The target is the bacterial 16S rRNA (guanine(966)-N(2))-methyltransferase RsmD.

Target sequence: MQILAGRYKGITIYTSTKIPYRPTKSRVRKSVFDKLQSFQFHSVLDLFAGSGIMGFEAASRGGSEITFIEKHTLAFLELKRNAKKFSYTEFNFKRANVLNTINRFGKYDLIFADPPYGTFNLEAMAKTILEHLNKNGKFVLECEKSQKPFSDAEYADYGDTRILTWTNK

Starting minibinder sequence: MTEYEKVEAIQNRVSDEMLAFLERARKRIAEEYGFDPDNFEVLDYFTPEEREEFNRYMDISHRLRKRADALQ

Structure prediction before any mutation:
């Protein structure tokens, strides 16, 4: 996987066949960040980070402080190894289950979440996450296309993937 | 510090030790086989001793995760 644009354009994120990453999101990632191009952000939280590609892309596009939450041991270690390539950016790593640690979060300009499918309390989780946005901050949630938008989310569809976006006004 | 925070600190230290272990193994293997140090499956080239140490780290990491989850 490669960073698409910004300060770190073309940096390769190492992946391993030993790690059960979710499928690549290059088309979705490009579209999400194209829609964010006028939004100034510094602090970023990447929930359910996986390979960290969303957080690393955000670093490339202006994020100065990126926090990754990842519970999988090998994925977490690969996050730390890959982060060494992003020398101008501050990284924080939390090896944790998001649902167990959500109340320990600070506030952020931009939050990404790509939770495992089948979470029937997605709306409750999102409402809690929205409390952790700075003023004018944005929360971007990846979900299945069948998920109806809620709490005034904007949405965009990419095949079977739906992206919900909130802004804290 | 809460007991959860103590376990979290230990997890961080173990993770840093694991990363350092993997970096040492990666360097040794890349030099021995002439690999690009950034582009190969390190887990496929362990010595028996490295495999044993890796498995011990994985076991410790698993136990720490279980303990942290029990403290939620």
């Amino acid at each position: 996987m490669q960073i698409l644009a910004g300060r770190y354009k073309g940096i390769t994120i190492y992946t391993s066949t030993k790690i059960p990453y979710r499928p690549t999101k290059s088309r979705v990632r490009k579209s999400v960040f194209d829609k964010l191009q006028s939004f100034q952000f510094h602090s970023v939280l990447d929930l359910f980070a996986g390979s960290g590609i969303m957080g690393f892309e955000a670093a490339s596009r202006g994020g100065s402080e990126i926090t990754f939450i990842e519970k999988h041991t090998l994925a977490f270690l690969e996050l730390k190894r890959n982060a060494k390539k992003f020398s101008y950016t501050e990284f924080n790593f939390k090896r944790a289950n998001v649902l167990n640690t959500i109340n320990r979060f600070g506030k952020y300009d931009l939050i990404f979440a790509d939770p495992p499918y089948g979470t029937f309390n997605l709306e409750a989780m999102a409402k809690t996450i929205l409390e952790h946005l700075n003023k004018n901050g944005k929360f971007v949630l990846e979900c299945e296309k069948s998920q109806k938008p809620f709490s005034d989310a904007e949405y965009a569809d990419y095949g079977d993937t739906r992206i919900l976006t909130w802004t804290n006004k | 510090m809460t007991e959860y925070e103590k376990v979290e600190a230990i997890q961080n230290r173990v993770s840093d030790e694991m990363l350092a272990f993997l970096e040492r193994a990666r360097k040794r293997i890349a030099e021995e086989y002439g690999f690009d140090p950034d582009n190969f499956e390190v887990l496929d080239y362990f010595t028996p001793e490295e495999r044993e140490e890796f498995n011990r780290y994985m076991d410790i990491s698993h136990r720490l995760r279980k303990r942290a989850d029990a403290l939620q």

All structures and binding outcomes here are predictions from a modelled interface, not measurements.

## Candidate 1: D59->I

Q: Binder D59, in helix 2, has no lasting contact with the target. Is the D59->I variant predicted to bind more tightly or more loosely than the starting design?

A: More tightly, so it becomes the parent, the design on which further changes are made. I59 has no lasting contact either. Elsewhere, binder E8 gains a salt bridge to target K94, and binder M58 leaves target L74. The benefit may be indirect, since the new side chain's contacts do not explain it.

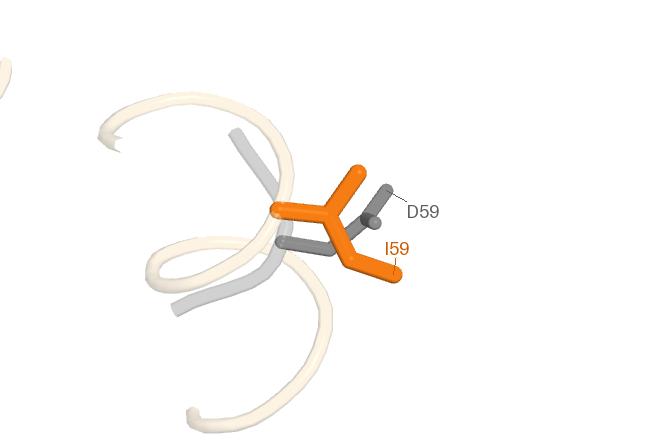
D59->I, with the old side chain gray and the new one orange; target residues, blue in close-ups, are too distant to appear here. In every panel, a dashed line is a polar contact in that particular model; a bond that most other predictions lack is treated as absent in the text.

## Candidate 2: F40->N

Q: Binder F40 sits in the loop between the helices, without a steady target partner. Does F40->N enhance predicted binding?

A: No, it greatly reduces predicted binding, and the parent stays. The variant cannot be placed reliably on the target. Perhaps the aromatic ring supports the loop's shape in a way that a small, polar asparagine cannot.

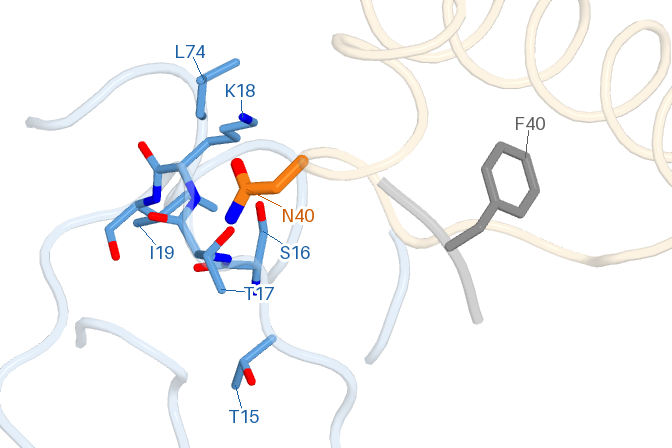
F40->N laid onto the parent's pose, with target T15, S16, T17, K18, I19 and L74.

## Candidate 3: D16->Y

Q: Binder D16, in helix 1, forms a salt bridge with target K80. In which direction does D16->Y push binding?

A: Downward, in the prediction, so the change is dropped. Y16 finds no steady partner, and binder S15 loses contact with target F76. The likely cost is the charge pair, which a neutral tyrosine cannot form with lysine.

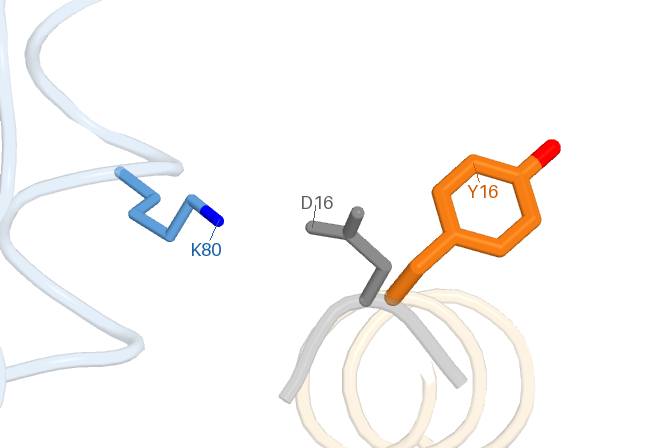
D16->Y beside target K80.

## Candidate 4: D38->S

Q: Binder loop residue D38 rests against target Y14 and forms a salt bridge with target R81. Does D38->S make binding tighter or looser?

A: Looser, as modelled, and D38 stays. Serine still touches Y14 but loses the salt bridge. Binder L19, R26 and D69 gain contacts with target K80, R81 and N100, respectively, yet these apparently cannot replace a negative charge beside the target's arginine.

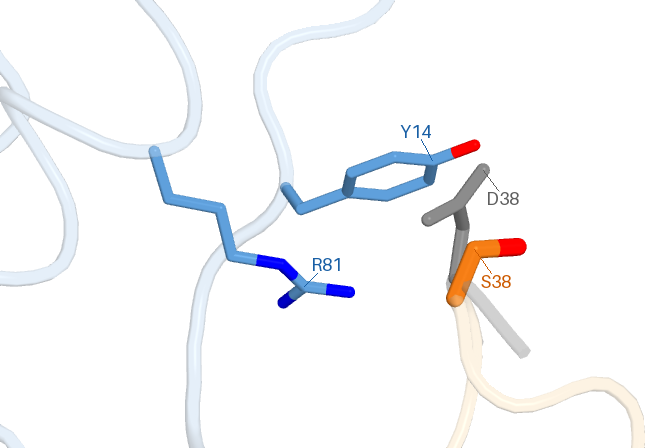
D38->S with target Y14 and R81.

## Candidate 5: L19->V

Q: Binder L19, in helix 1, only grazes target L77, K80, R81 and K84. Does L19->V enhance binding?

A: No, predicted binding is about the same, so the parent is kept. Valine settles against target L77 and K80. Binder S15 gains a hydrogen bond to K80, while binder M18 loses target T73. A smaller aliphatic side chain seems to serve about as well here.

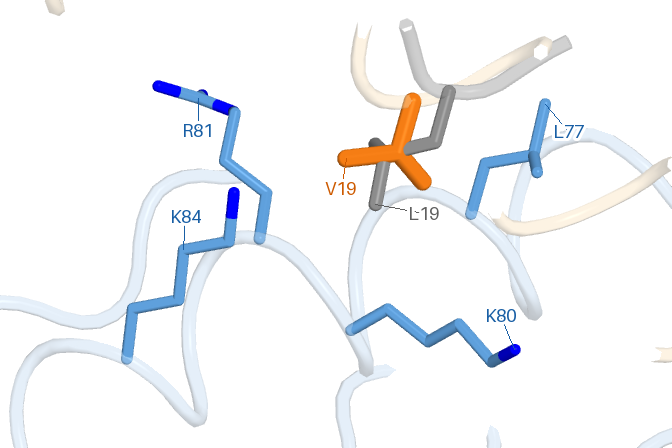
L19->V among target L77, K80, R81 and K84.

## Candidate 6: D69->T

Q: Binder D69, in helix 2, hydrogen-bonds to target N100. Which way does D69->T move binding?

A: Sharply downward in the prediction, and the change is discarded. Threonine only brushes N100. New contacts form with target R81 and Y14, but binder Q11, R26 and D38 lose their links to the target's R95 backbone, E78 and Y14, respectively. Both the lost N100 bond and this wider rearrangement may contribute.

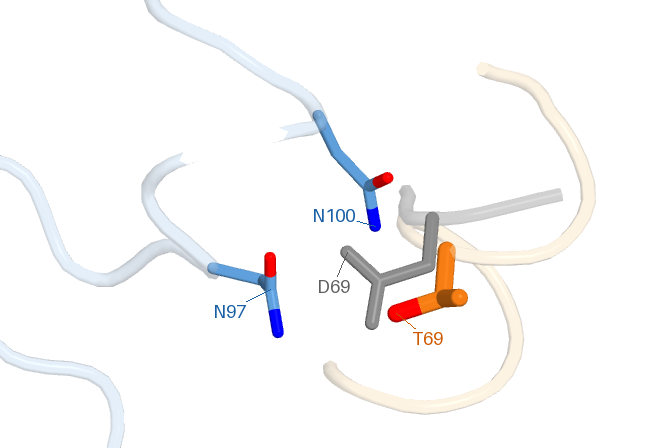
D69->T near target N97 and N100.

## Candidate 7: S61->R

Q: Binder S61, in helix 2, hydrogen-bonds to target T73 and R95, with a backbone hydrogen bond to R95 as well. Does the S61->R variant bind more tightly or more loosely than the parent?

A: Far more loosely, by prediction, so serine stays. No trustworthy bound arrangement emerges. A long, positive arginine plausibly crowds this site and repels target R95.

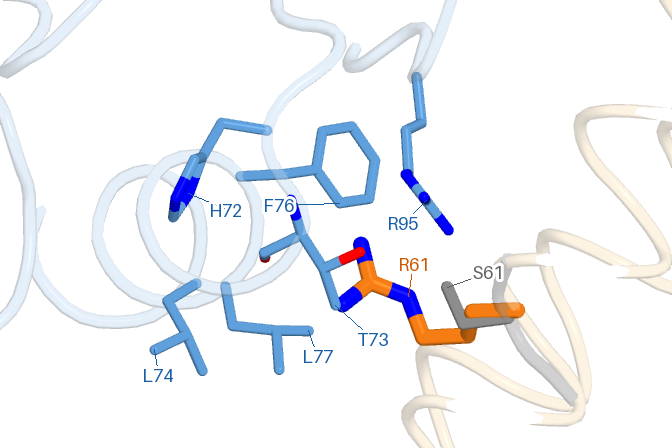
S61->R laid onto the parent's pose, with target H72, T73, L74, F76, L77 and R95.

## Candidate 8: Q72->A

Q: Q72, at the binder's C-terminus, lies against target N100 and T101. Does Q72->A enhance binding?

A: Yes, it enhances predicted binding and joins D59->I in the parent. Alanine retains the N100 contact. Binder N39 now meets target Y14, while binder R26 loses its salt bridge to target E78. A short side chain may be cheaper to hold in place than a flexible glutamine, though the contacts give no clear explanation.

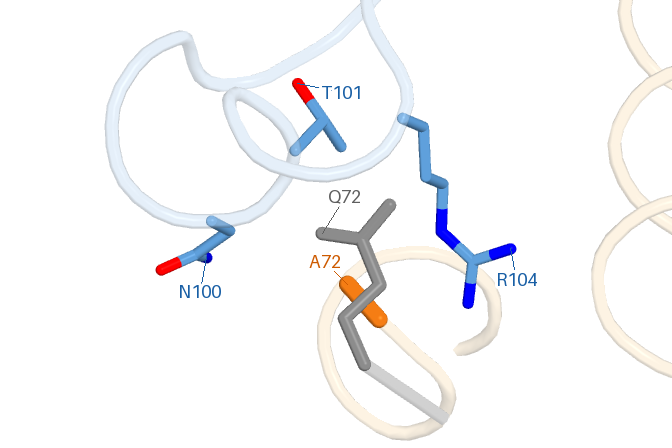
Q72->A with target N100, T101 and R104.

## Candidate 9: Q11->H

Q: Binder Q11, in helix 1, hydrogen-bonds to the backbone of target R95. In which direction does Q11->H push binding?

A: Downward, as computed, and the parent stands. Histidine touches R95 and hydrogen-bonds to it, but no longer to its backbone, and binder N39 loses target Y14. The stiffer ring may be unable to reproduce glutamine's reach to the main chain.

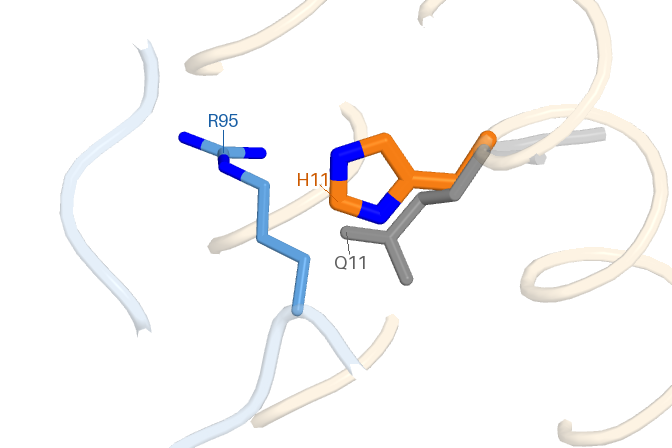
Q11->H beside target R95.

## Candidate 10: L19->Y

Q: Binder L19 still only skims target L77, K80, R81 and K84. Does L19->Y tighten or loosen binding?

A: It is predicted to loosen it, so leucine stays. Tyrosine presses against those same residues, and binder E23 gains a salt bridge to R81. Around target Y14, hydrogen bonds from binder F40 and E41 replace contacts from D38 and N39, while binder S15 loses target F76. The bulky ring may win its contacts by disturbing the fit elsewhere.

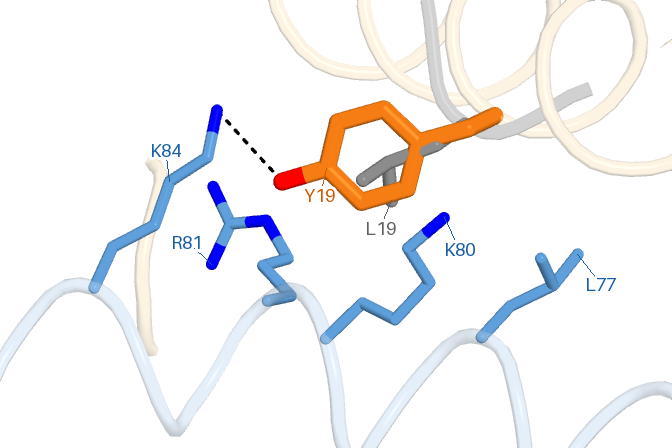
L19->Y among target L77, K80, R81 and K84.

## Candidate 11: S15->W

Q: Binder S15, in helix 1, sits against target F76. Does S15->W enhance binding?

A: No, predicted binding falls steeply, and the change is dropped. The binder's position on the target becomes uncertain. Pairing aromatic rings can be favorable, but tryptophan probably needs much more room than serine occupies.

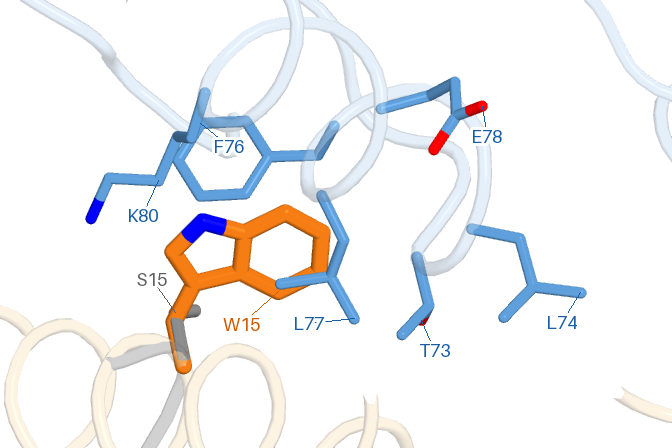
S15->W laid onto the parent's pose, with target T73, L74, F76, L77, E78 and K80.

## Candidate 12: D69->T

Q: In the present parent, which carries A72, binder D69 only lightly touches target N97 and N100. Where does D69->T push binding in this setting?

A: Far downward again in the prediction, and D69 remains. Threonine just grazes N100. Binder D38 and N39 lose target Y14, although binder S15, E23 and F40 gain polar contacts. Since this parent has no steady D69 hydrogen bond to lose, the missing charge or threonine's poorer fit in a helix may better explain both results.

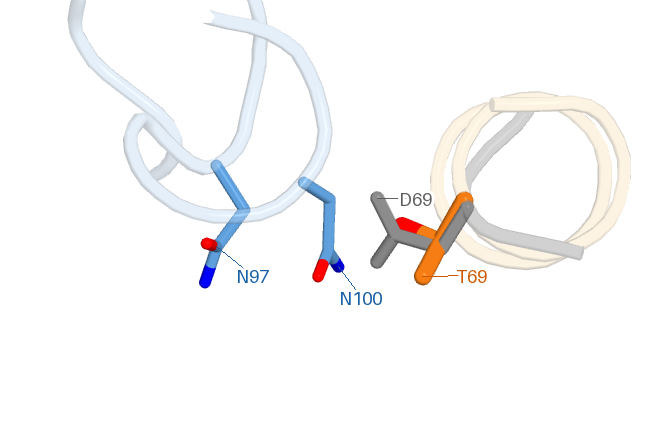
D69->T with target N97 and N100.

## Candidate 13: M18->F

Q: Binder M18, in helix 1, nestles against target T73 and L77. Does the M18->F variant bind more tightly or more loosely?

A: Neither; it is expected to bind about as well, and methionine is kept. Phenylalanine touches the same residues, while binder E23 gains a salt bridge to target R81 and binder M58 regains target L74. Either hydrophobic side chain seems able to cover this patch.

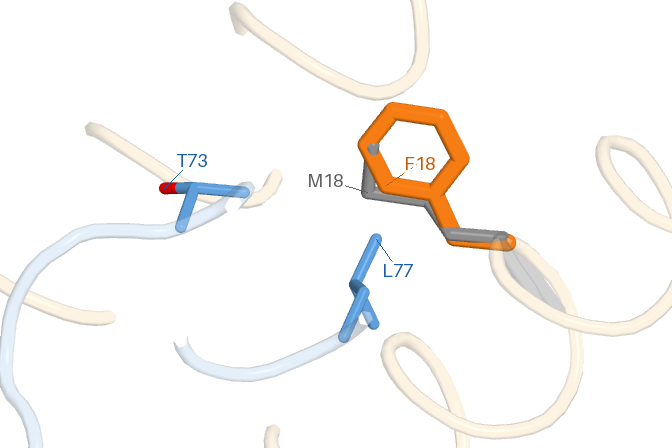
M18->F beside target T73 and L77.

## Candidate 14: R65->F

Q: Binder R65, in helix 2, hydrogen-bonds to the target's R95 backbone and lies along R95 and A96. Does R65->F enhance binding?

A: Yes, predicted binding improves, and this candidate becomes the parent. Phenylalanine gives up the hydrogen bond, keeps contact with R95 and A96, and reaches target K71. Its ring probably suits the nonpolar parts of these side chains, and it removes a positive charge from an already positive neighborhood.

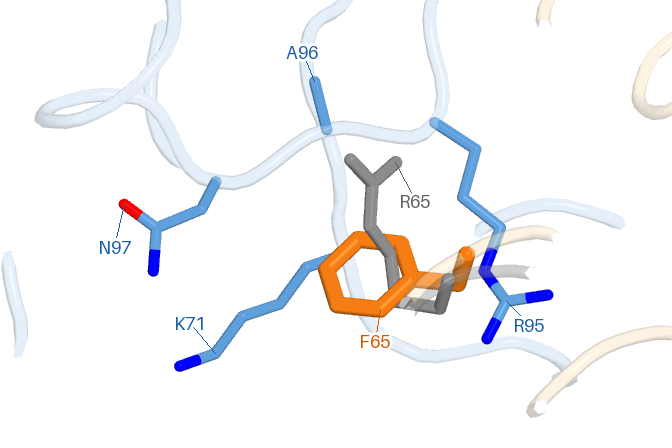
R65->F with target K71, R95, A96 and N97.

## Candidate 15: S15->A

Q: Binder S15 now touches target F76 and hydrogen-bonds to target K80. In which direction does S15->A push binding?

A: Nowhere much; predicted binding stays put, as does the parent. Alanine contacts both residues, and binder N12 picks up a hydrogen bond to K80, amid other gains and losses. Taken with the tryptophan result, this suggests that small size matters more than the hydroxyl.

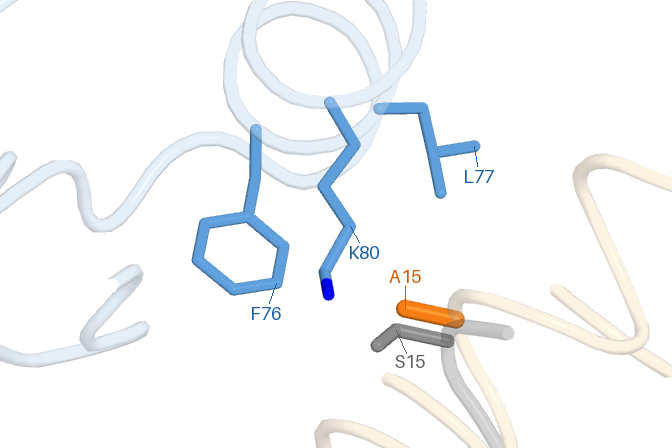
S15->A near target F76, L77 and K80.

## Candidate 16: L19->N

Q: Binder L19 now leans on target K80. Does L19->N give tighter or looser binding?

A: Much looser, as modelled, so the change is rejected. The binder shifts, leaving N19 in faint contact with target G10. Binder M18, D38 and E41 lose their close fit with target T73, Y14 and S16, respectively. With valine tolerated and tyrosine disfavored, this position appears to prefer a modest aliphatic side chain.

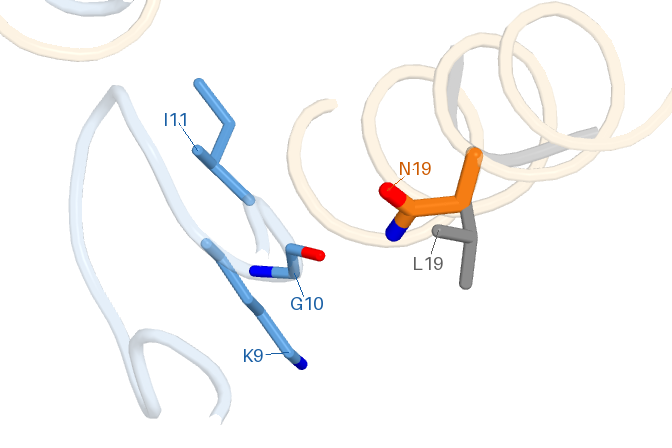
L19->N, with the parent laid onto the new pose, near target K9, G10 and I11.

## Candidate 17: A20->E

Q: Binder A20, in helix 1, makes no persistent target contact. Does A20->E enhance binding?

A: No, predicted binding is essentially unaltered, and alanine stays. Glutamate finds no steady partner either, so its charge probably lies too far from the target's positive residues to help.

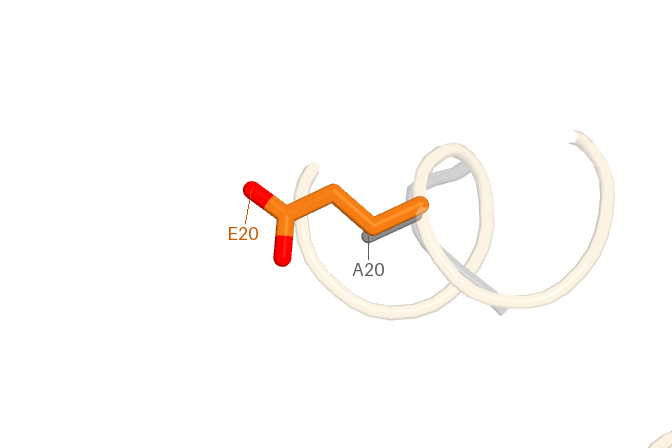
A20->E, with no target residue close enough to be drawn.

## The resulting design

The best design is candidate 14, which carries D59->I, R65->F and Q72->A. It is predicted to bind far better than the start, and its interface is modelled with confidence.

Final sequence: MTEYEKVEAIQNRVSDEMLAFLERARKRIAEEYGFDPDNFEVLDYFTPEEREEFNRYMIISHRLFKRADALA

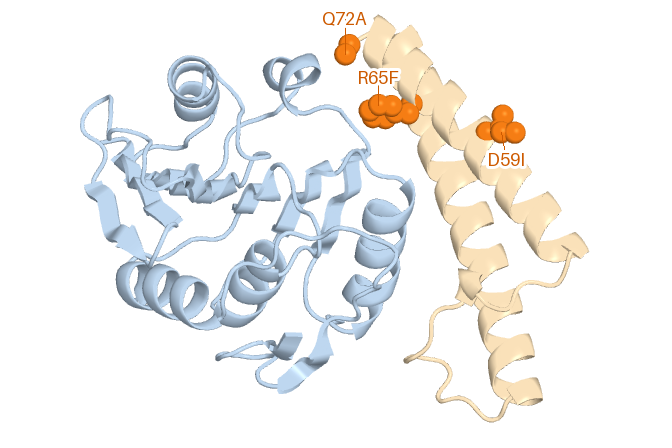
The whole final complex, with the target pale blue, the binder pale orange and the side chains changed by D59->I, R65->F and Q72->A as orange spheres.

## What the target wants

The predictions favor acidic side chains placed directly against this target's positive residues. In the final design, binder E8, D16 and D44 pair with target K94, K80 and K18, respectively, though only D16 is tested by a change. Aspartate is also preferred over serine at binder position 38, beside target Y14, and over threonine at 69, beside target N100.

Along the target helix bearing T73, F76, L77 and K80, the predictions favor matched sizes: a small residue at binder position 15, methionine or phenylalanine at 18, and leucine or valine at 19. Around target R95, they favor binder Q11, a small, hydrogen-bonding S61 and an uncharged aromatic F65. Alanine suits binder position 72, and binder F40 and I59 matter despite lacking steady target contacts.

The predictions argue against bulk at binder position 15, arginine at 61, asparagine at 19 or 40, and threonine at 69. They also disfavor removing the charge at 16 or 38, and placing histidine at 11 or tyrosine at 19, even though those rings make contacts of their own.